The target is a TrkA-C domain-containing protein from Thermoanaerobacterium, and the sequence used here may be just one domain of it: MANVDESDDVAKILFEMPVAVGSFVDGKKLKDIEWPHSCLVVGIKRGGKEIIPKGNTKILAGDYIVLLGNEKDVVDIKNNIRKMTEI

The starting design is a 66-residue minibinder: QSVTFTLPWPDPDDGEDIATATFTAEPSEELRKEMEEIAEIILKVFPNLKLIEIDEEKGIIKFEIV

A model of the two together, with the target as the first chain:
């Protein structure tokens, strides 16, 4: 079977971004961060548990931020998120 | 026009078992369809959520935390 996609119009993907110690978002509330407009934070993974994101939820180093976005935007989303989650 | 996604605002407080996803976009049938797709994805990620409401005019999806 070839690697041909059956549908490529509006594909949404979930991906995770790790939070580095001392990064901009380390210790900040979700609502206090300017997220890229093309993505939605759908979860935070911490210690093997999934946390339902709320505006008052604090991001901690070692977290994985679970994001949802359109496949065509993912590169741009990842680039913007890395600026905030890496040193 | 692009569709904008934002985190739930305001948060449910300690006395409520409600989770909310908020979207910043013009109401449309296309936004409604996209919100339904996103709600489906969220329910797969969090099996302890139950869909309560999709309000495309406010750009809100509400879930009960069970």
């Amino acid at each position: 079977m070839a690697n041909v996609d059956e549908s490529d119009d509006v594909a949404k993907i979930l991906f995770e971004m790790p939070v580095a110690v001392g990064s901009f978002v380390d210790g900040k509330k979700l609502k206090d961060i300017e997220w890229p407009h093309s993505c939605l934070v759908v979860g935070i993974k911490r210690g093997g548990k999934e946390i339902i994101p709320k505006g008052n939820t604090k991001i901690l180093a070692g977290d994985y931020i679970v994001l949802l976005g359109n496949e065509k935007d993912v590169v741009d989303i990842k680039n913007n998120i890395r600026k905030m989650t890496e040193i | 026009q692009s569709v904008t996604f934002t985190l739930p605002w305001p948060d449910p407080d300690d006395g409520e078992d409600i989770a909310t996803a908020t979207f910043t976009a013009e109401p449309s049938e296309e936004l409604r369809k996209e919100m339904e797709e996103i709600a489906e994805i969220i329910l797969k990620v969090f099996p302890n959520l139950k869909l309560i409401e999709i309000d495309e005019e406010k750009g809100i999806i509400k879930f009960e935390i069970v």

The site on the target has a hydrophobic strand surface (Leu14, Leu40, Val42, Ile52, Leu68), with charged Lys12 and Glu50 and the loops around His37 and Lys54 alongside. The binder lays its helix against target Lys12, Leu14 and Leu68, while its N-terminal loop and first strand follow target His37 to Val41. All structures and effects on binding described here are computed predictions, not measurements. Each candidate makes changes to the running best binder, initially the starting design.

Phe5→Met + Ile38→Leu gives a predicted loss. Binder Phe5 lay against target Cys39 and Leu40, and binder Ile38 against target Lys12 and Leu68. The candidate cannot be placed reliably, so what the replacements do is unknown.

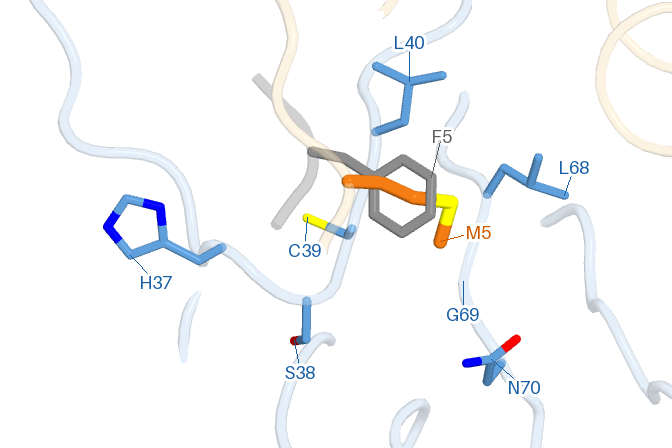
Phe5→Met is shown near target Cys39 and Leu40, with the old side chain gray, the new one orange and target residues blue. In every panel, a dashed line is a polar contact in that particular model; the discussion ignores those that don't recur across predictions.

Phe5→Tyr + Thr6→Ile leaves predicted binding about level, and the starting design stays. Binder Thr6 only grazed target Leu40. The new pose is uncertain and offers no explanation.

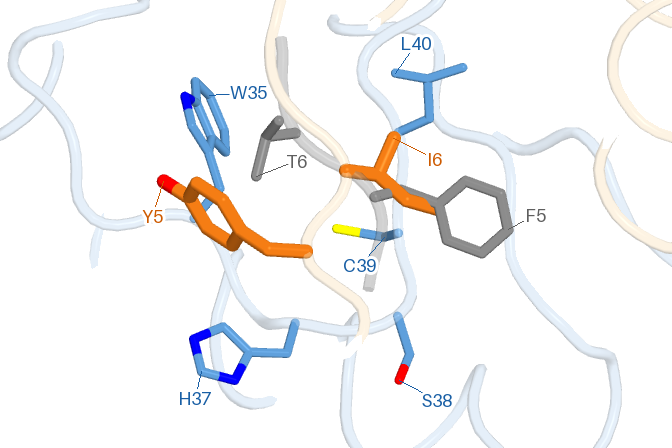
Phe5→Tyr + Thr6→Ile appears beside target His37 to Leu40.

Pro10→Asp + Val45→Tyr brings a predicted gain and becomes the running best. On the binder helix, Val45 reached only target Leu14, whereas the larger tyrosine also covers target Glu50 and Val66. Binder Trp9 trades some packing for hydrogen bonds to the backbone of target Val41 and Gly55. Loop position 10 makes no lasting contact either way, so tyrosine is the likelier contributor, though the two are not separated.

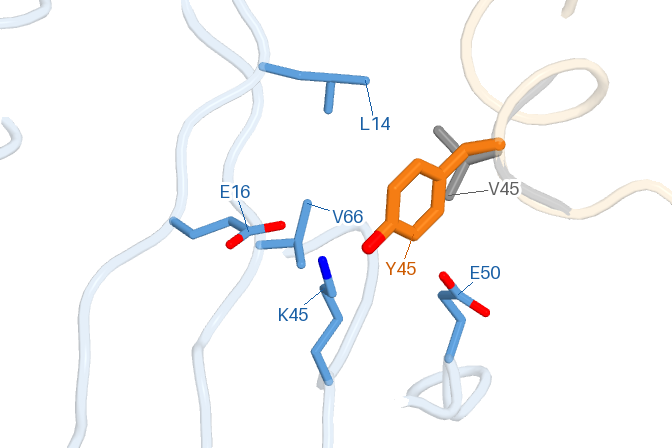
Val45→Tyr is drawn with target Leu14, Glu50 and Val66.

With Phe5→His + Ile18→Leu + Glu34→Asp + Tyr45→Ser, the predicted loss is large. Serine lacks the ring that spanned target Leu14 and Val66, and aspartate shortens the side chain that paired with target Lys12. Either could matter, but there is no dependable pose to check.

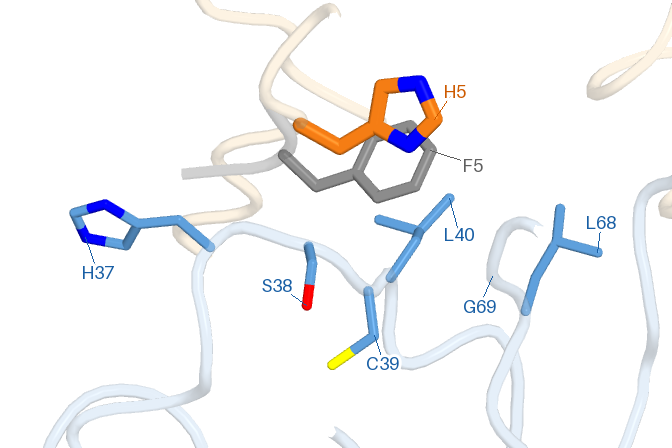
Phe5→His is laid onto the earlier pose near target His37 and Leu40.

Phe5→Trp + Glu37→Gly + Ile38→Val + Tyr45→Val produces a predicted loss. Binder Trp5 reaches new partners, including target Lys12 and Leu68, but Val45 gives up target Glu50 and Val66, and binder Trp9 loses its bond to target Val41. Glycine may also loosen the helix.

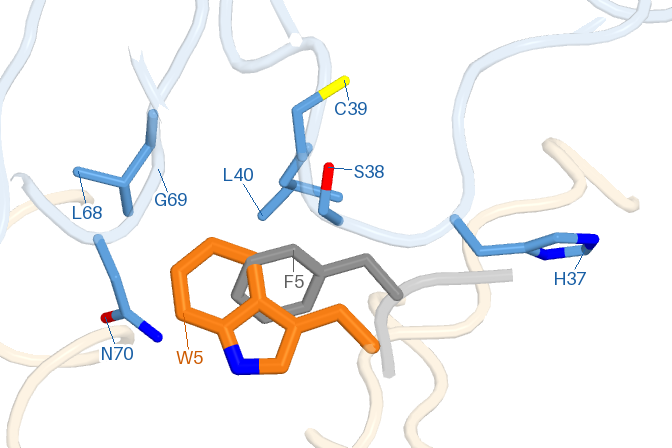
Phe5→Trp is shown among target Cys39, Leu40 and Leu68.

Phe5→Tyr + Thr6→Tyr + Pro8→Asn + Gly15→Asp yields a predicted gain and is carried forward. In the first strand, Pro8 rested on target Val41. Asparagine, which unlike proline can donate hydrogen bonds, now bonds to target Trp35 and the backbone of target Leu30 and Ile33. Binder Tyr6 covers target Pro36 and His37, binder position 5 moves its backbone pairing from target His37 to Ser38, and the backbone of binder Asp15 bonds to target Lys54. Any of these may contribute.

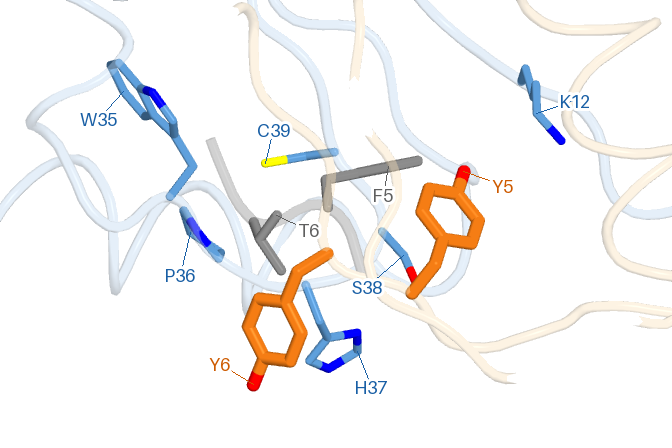
Phe5→Tyr + Thr6→Tyr appears by target Pro36, His37 and Ser38, with the old binder laid onto the new pose.

For Thr4→Arg + Leu7→Val + Ile18→Gln + Glu34→Asp, the result is a predicted loss. Binder Val7 adds contact with target Val41, and binder Asp34 keeps the salt bridge to target Lys12. However, binder position 18 loses its backbone bond to target Lys54, and binder Asn8 its bonds to the target backbone, which may outweigh the extra packing.

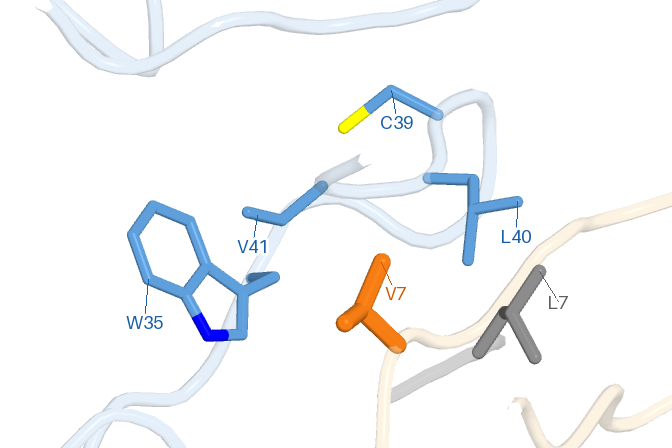
Leu7→Val is drawn beside target Leu40 and Val41.

Tyr6→Arg + Asn8→Gln + Asp10→Gly comes out as a predicted loss. Binder Arg6 forms a salt bridge with target Glu34 and hydrogen bonds nearby, but Gln8 makes none of the asparagine's bonds. One extra methylene plausibly puts the amide out of position.

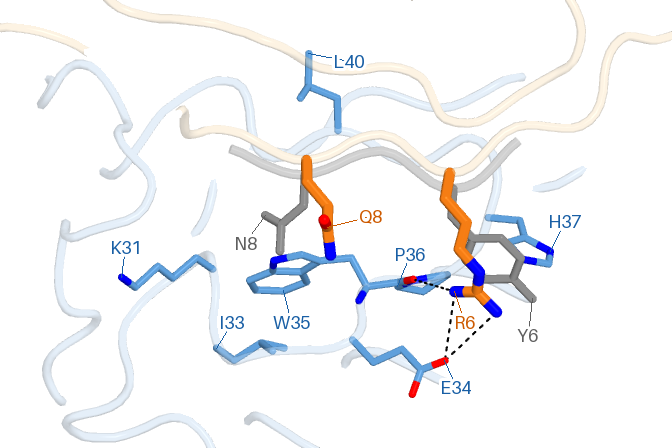
Tyr6→Arg + Asn8→Gln is shown with target Ile33, Glu34, Trp35 and His37.

Asp17→Asn + Glu37→Gln + Glu64→Arg registers a predicted gain and becomes the running best. The contacts do not explain it: helix position 37 gives up a salt bridge with target Lys12, and the other two new residues have no regular partner. The binder does become less negative, which might help.

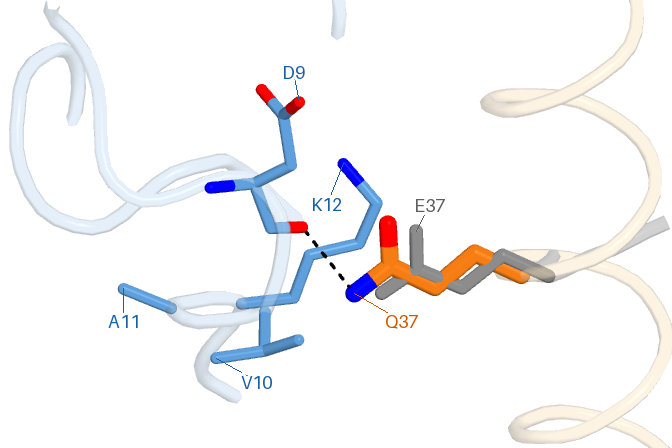
Glu37→Gln appears near target Val10 and Lys12.

Asp15→Ser + Glu34→Ala + Gln37→Ala + Tyr45→Phe leads to a large predicted loss. Binder Ser15 keeps the backbone bond to target Lys54, but Ala34 cannot pair with target Lys12. Without the hydroxyl, binder Phe45 loses the hydrogen bond to target Glu50, and it also leaves target Leu14. Removing both polar anchors from the helix is a likely cause.

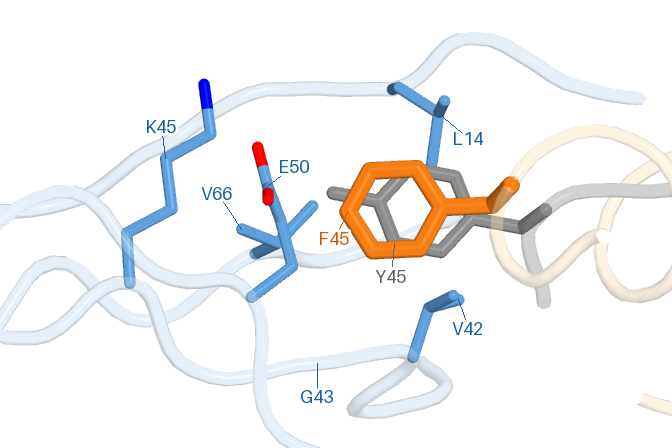
Tyr45→Phe is drawn among target Leu14, Val42 and Glu50.

From Glu30→His + Lys33→Glu + Tyr45→Trp comes a large predicted loss. Reversing the charge at helix position 33 breaks a salt bridge with target Asp9. Binder Trp45 retains hydrophobic packing but loses target Glu50, suggesting that a big ring alone is not enough. Binder position 30 stays out of contact.

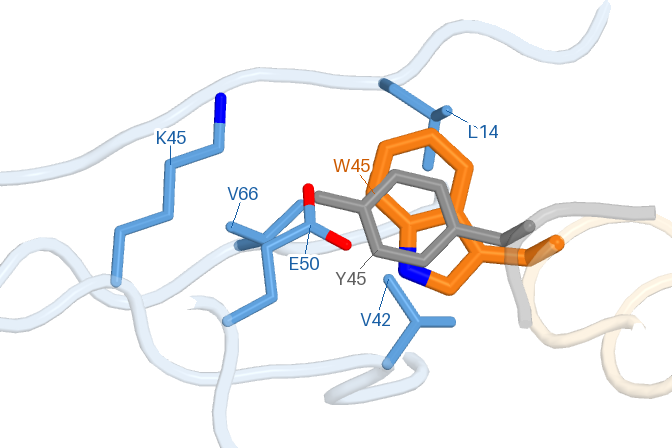
Tyr45→Trp is shown with target Leu14, Glu50 and Val66.

Gln1→Pro + Thr4→Ser + Trp9→Phe also gives a large predicted loss. In the first strand, Phe9 still meets target Pro53 and Lys54, but it misses target Leu40 and has no indole NH to offer the backbone of target Val41. Binder positions 4 to 6 also loosen their hold on the target's His37 loop, so the cost may be spread along this segment.

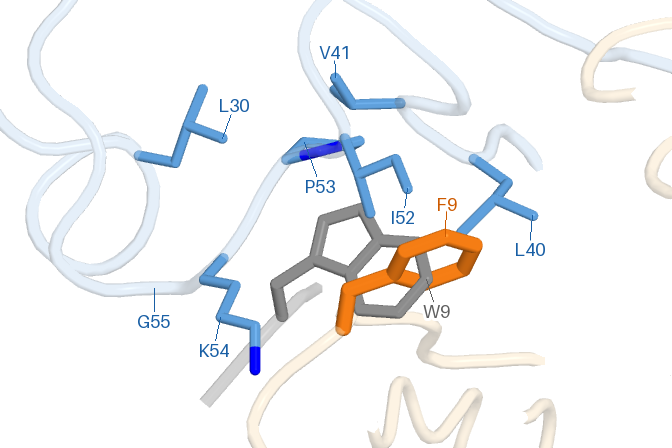
Trp9→Phe appears with target Leu40, Val41, Pro53 and Lys54.

Leu7→Ala + Asp10→Thr gives a large predicted gain and is kept. Binder Ala7 still touches target Leu40, while Thr10 only brushes target Gly55. The new packing is on the helix, where binder Ile41 meets target Leu14, and binder Ile42 and Tyr45 meet target Val42. A very small strand residue may let the helix settle closer, although the earlier candidate carrying valine there fell behind, and the removal of a negative charge could also count.

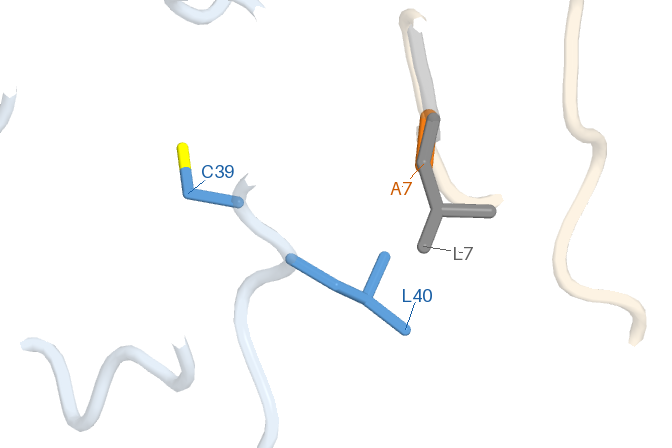
Leu7→Ala is drawn next to target Cys39 and Leu40.

Ser2→Trp + Thr10→Tyr + Ile42→Val is predicted to be roughly neutral and is not adopted. Binder Ser2's hydrogen bond to target Lys72 disappears, helix position 42 draws back from target Val42, and binder Tyr10 stays at the fringe. The lost contacts seem dispensable.

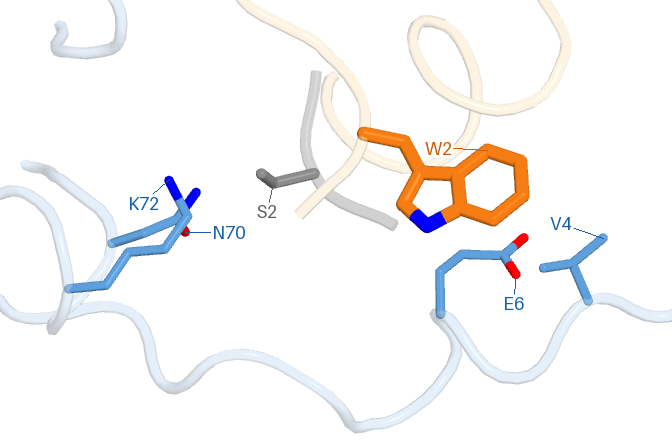
Ser2→Trp is shown near target Asn70 and Lys72.

Gln1→Arg + Ile41→Lys ends in a predicted loss. Binder Ile41 spanned target Lys12, Leu14 and Leu68, and lysine keeps only the last. With binder position 1 out of contact, the probable cause is a positive charge placed on a hydrophobic patch beside the target's own lysine.

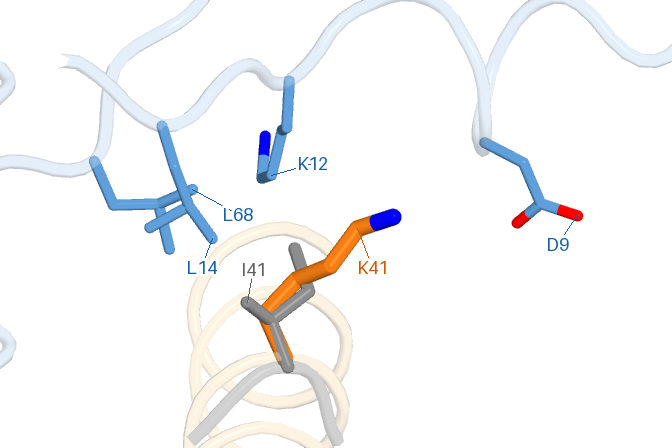
Ile41→Lys appears among target Lys12, Leu14 and Leu68.

With Gln1→Arg + Asn8→Trp, a loss is predicted. Binder Arg1 again finds no partner, and Trp8 merely skims the target where asparagine bonded to target Leu30, Ile33 and Trp35. As with glutamine, this suggests a need for a short, precisely placed polar group.

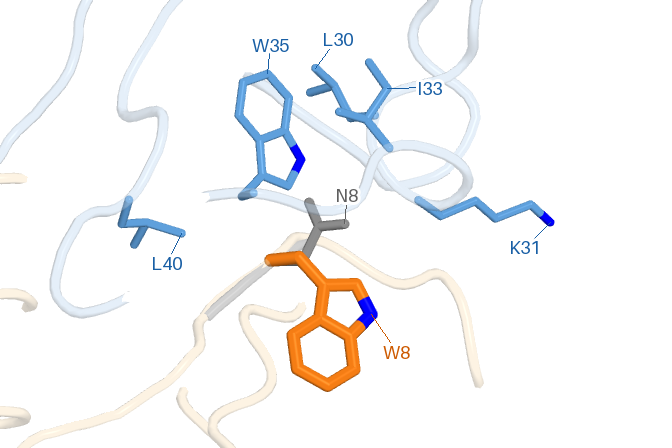
Asn8→Trp is drawn with target Leu30, Ile33 and Trp35.

Tyr6→Trp + Asp11→Leu results in a large predicted loss. From its loop, binder Asp11 made a salt bridge with target Lys54 and hydrogen bonds to target Gly55 and Asn56, which a leucine side chain cannot supply. The pose shifts, and binder Trp6 comes away from target Pro36 and His37.

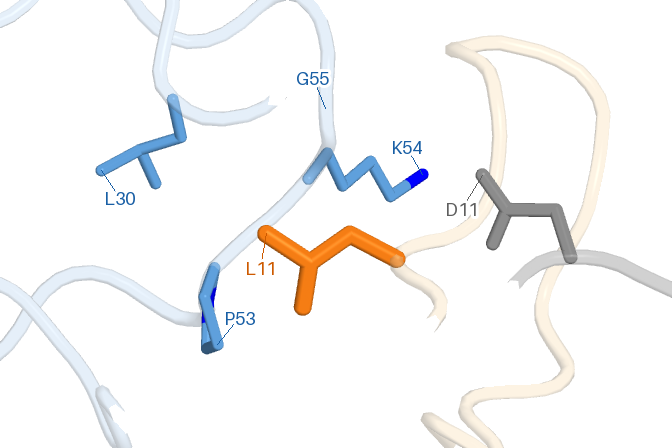
Asp11→Leu is shown by target Lys54 and Gly55, with the old binder laid onto the new pose.

Tyr6→Trp + Ala21→Val makes little predicted difference, so the running best stands. Binder Trp6 keeps target His37, and Val21 in the second strand picks up target Leu40 as binder Ala7 releases it. Since tryptophan is tolerated here, Asp11→Leu probably drove the previous loss.

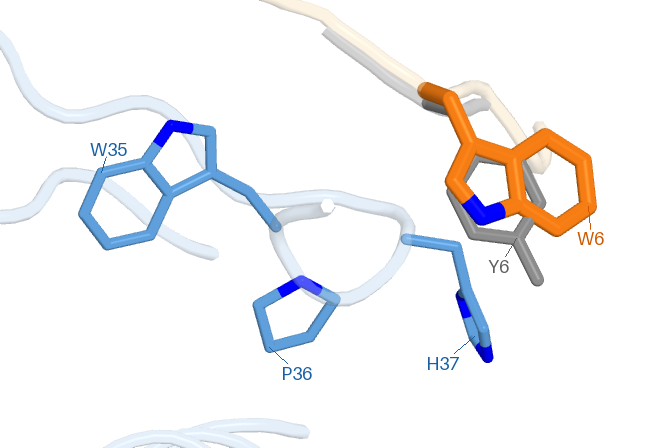
Tyr6→Trp appears beside target Trp35, Pro36 and His37.

Tyr5→Arg + Asn8→Gly + Ala19→Leu + Tyr45→Arg shows a large predicted loss. Binder Leu19 gains packing against target Ile52 and Lys54, but the hydrogen bonds at binder positions 5 and 8 vanish. Binder Arg45 pairs with target Glu50, yet abandons the hydrophobic contacts and approaches target Lys45, which probably repels it.

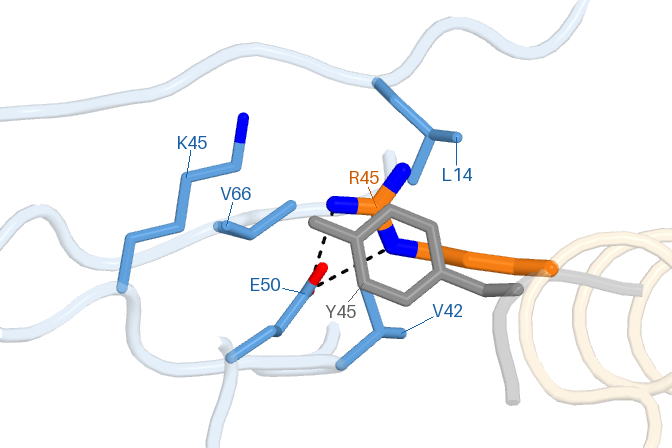
Tyr45→Arg is drawn with target Leu14, Lys45 and Glu50.

The best design overall is the Leu7→Ala + Asp10→Thr candidate, a large predicted gain over the start with a confidently modelled interface. Relative to the start, it carries Phe5→Tyr + Thr6→Tyr + Leu7→Ala + Pro8→Asn + Pro10→Thr + Gly15→Asp + Asp17→Asn + Glu37→Gln + Val45→Tyr + Glu64→Arg.

Its sequence is: QSVTYYANWTDPDDDENIATATFTAEPSEELRKEMEQIAEIILKYFPNLKLIEIDEEKGIIKFRIV

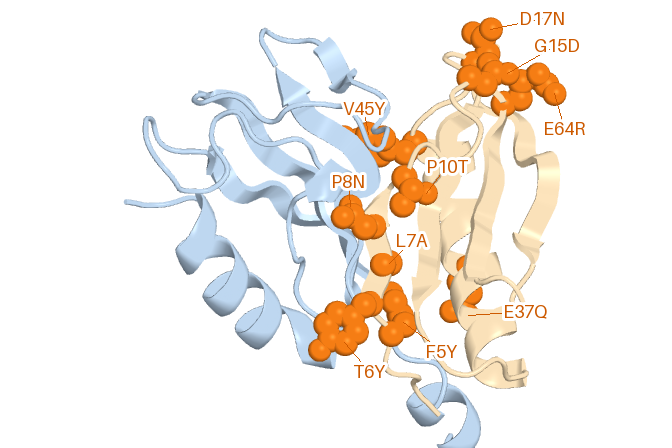
The final complex is shown with the target pale blue, the binder pale orange and side chains that differ from the start as orange spheres.

The predictions favor a binder that combines hydrophobic packing with well-placed hydrogen bonds, though single-position preferences are inferred from changes made in groups. Along the first strand and the loop after it, they favor an aromatic at 6 against target His37, a small residue at 7, asparagine at 8 for the backbone of target Leu30 and Ile33, tryptophan at 9 for target Leu40 and Val41, and aspartate at 11 for the target's Lys54 loop. On the helix, they favor lysine at 33 and an acid at 34 opposite target Asp9 and Lys12, and isoleucines at 38 and 41 over target Leu68. Tyrosine suits binder position 45, where it both covers hydrophobic surface and bonds to target Glu50. The changes to avoid are positive charge at binder 41 or 45, longer or bulkier residues at 8, and replacements that remove the polar bonds made by 8, 9, 11 or 45.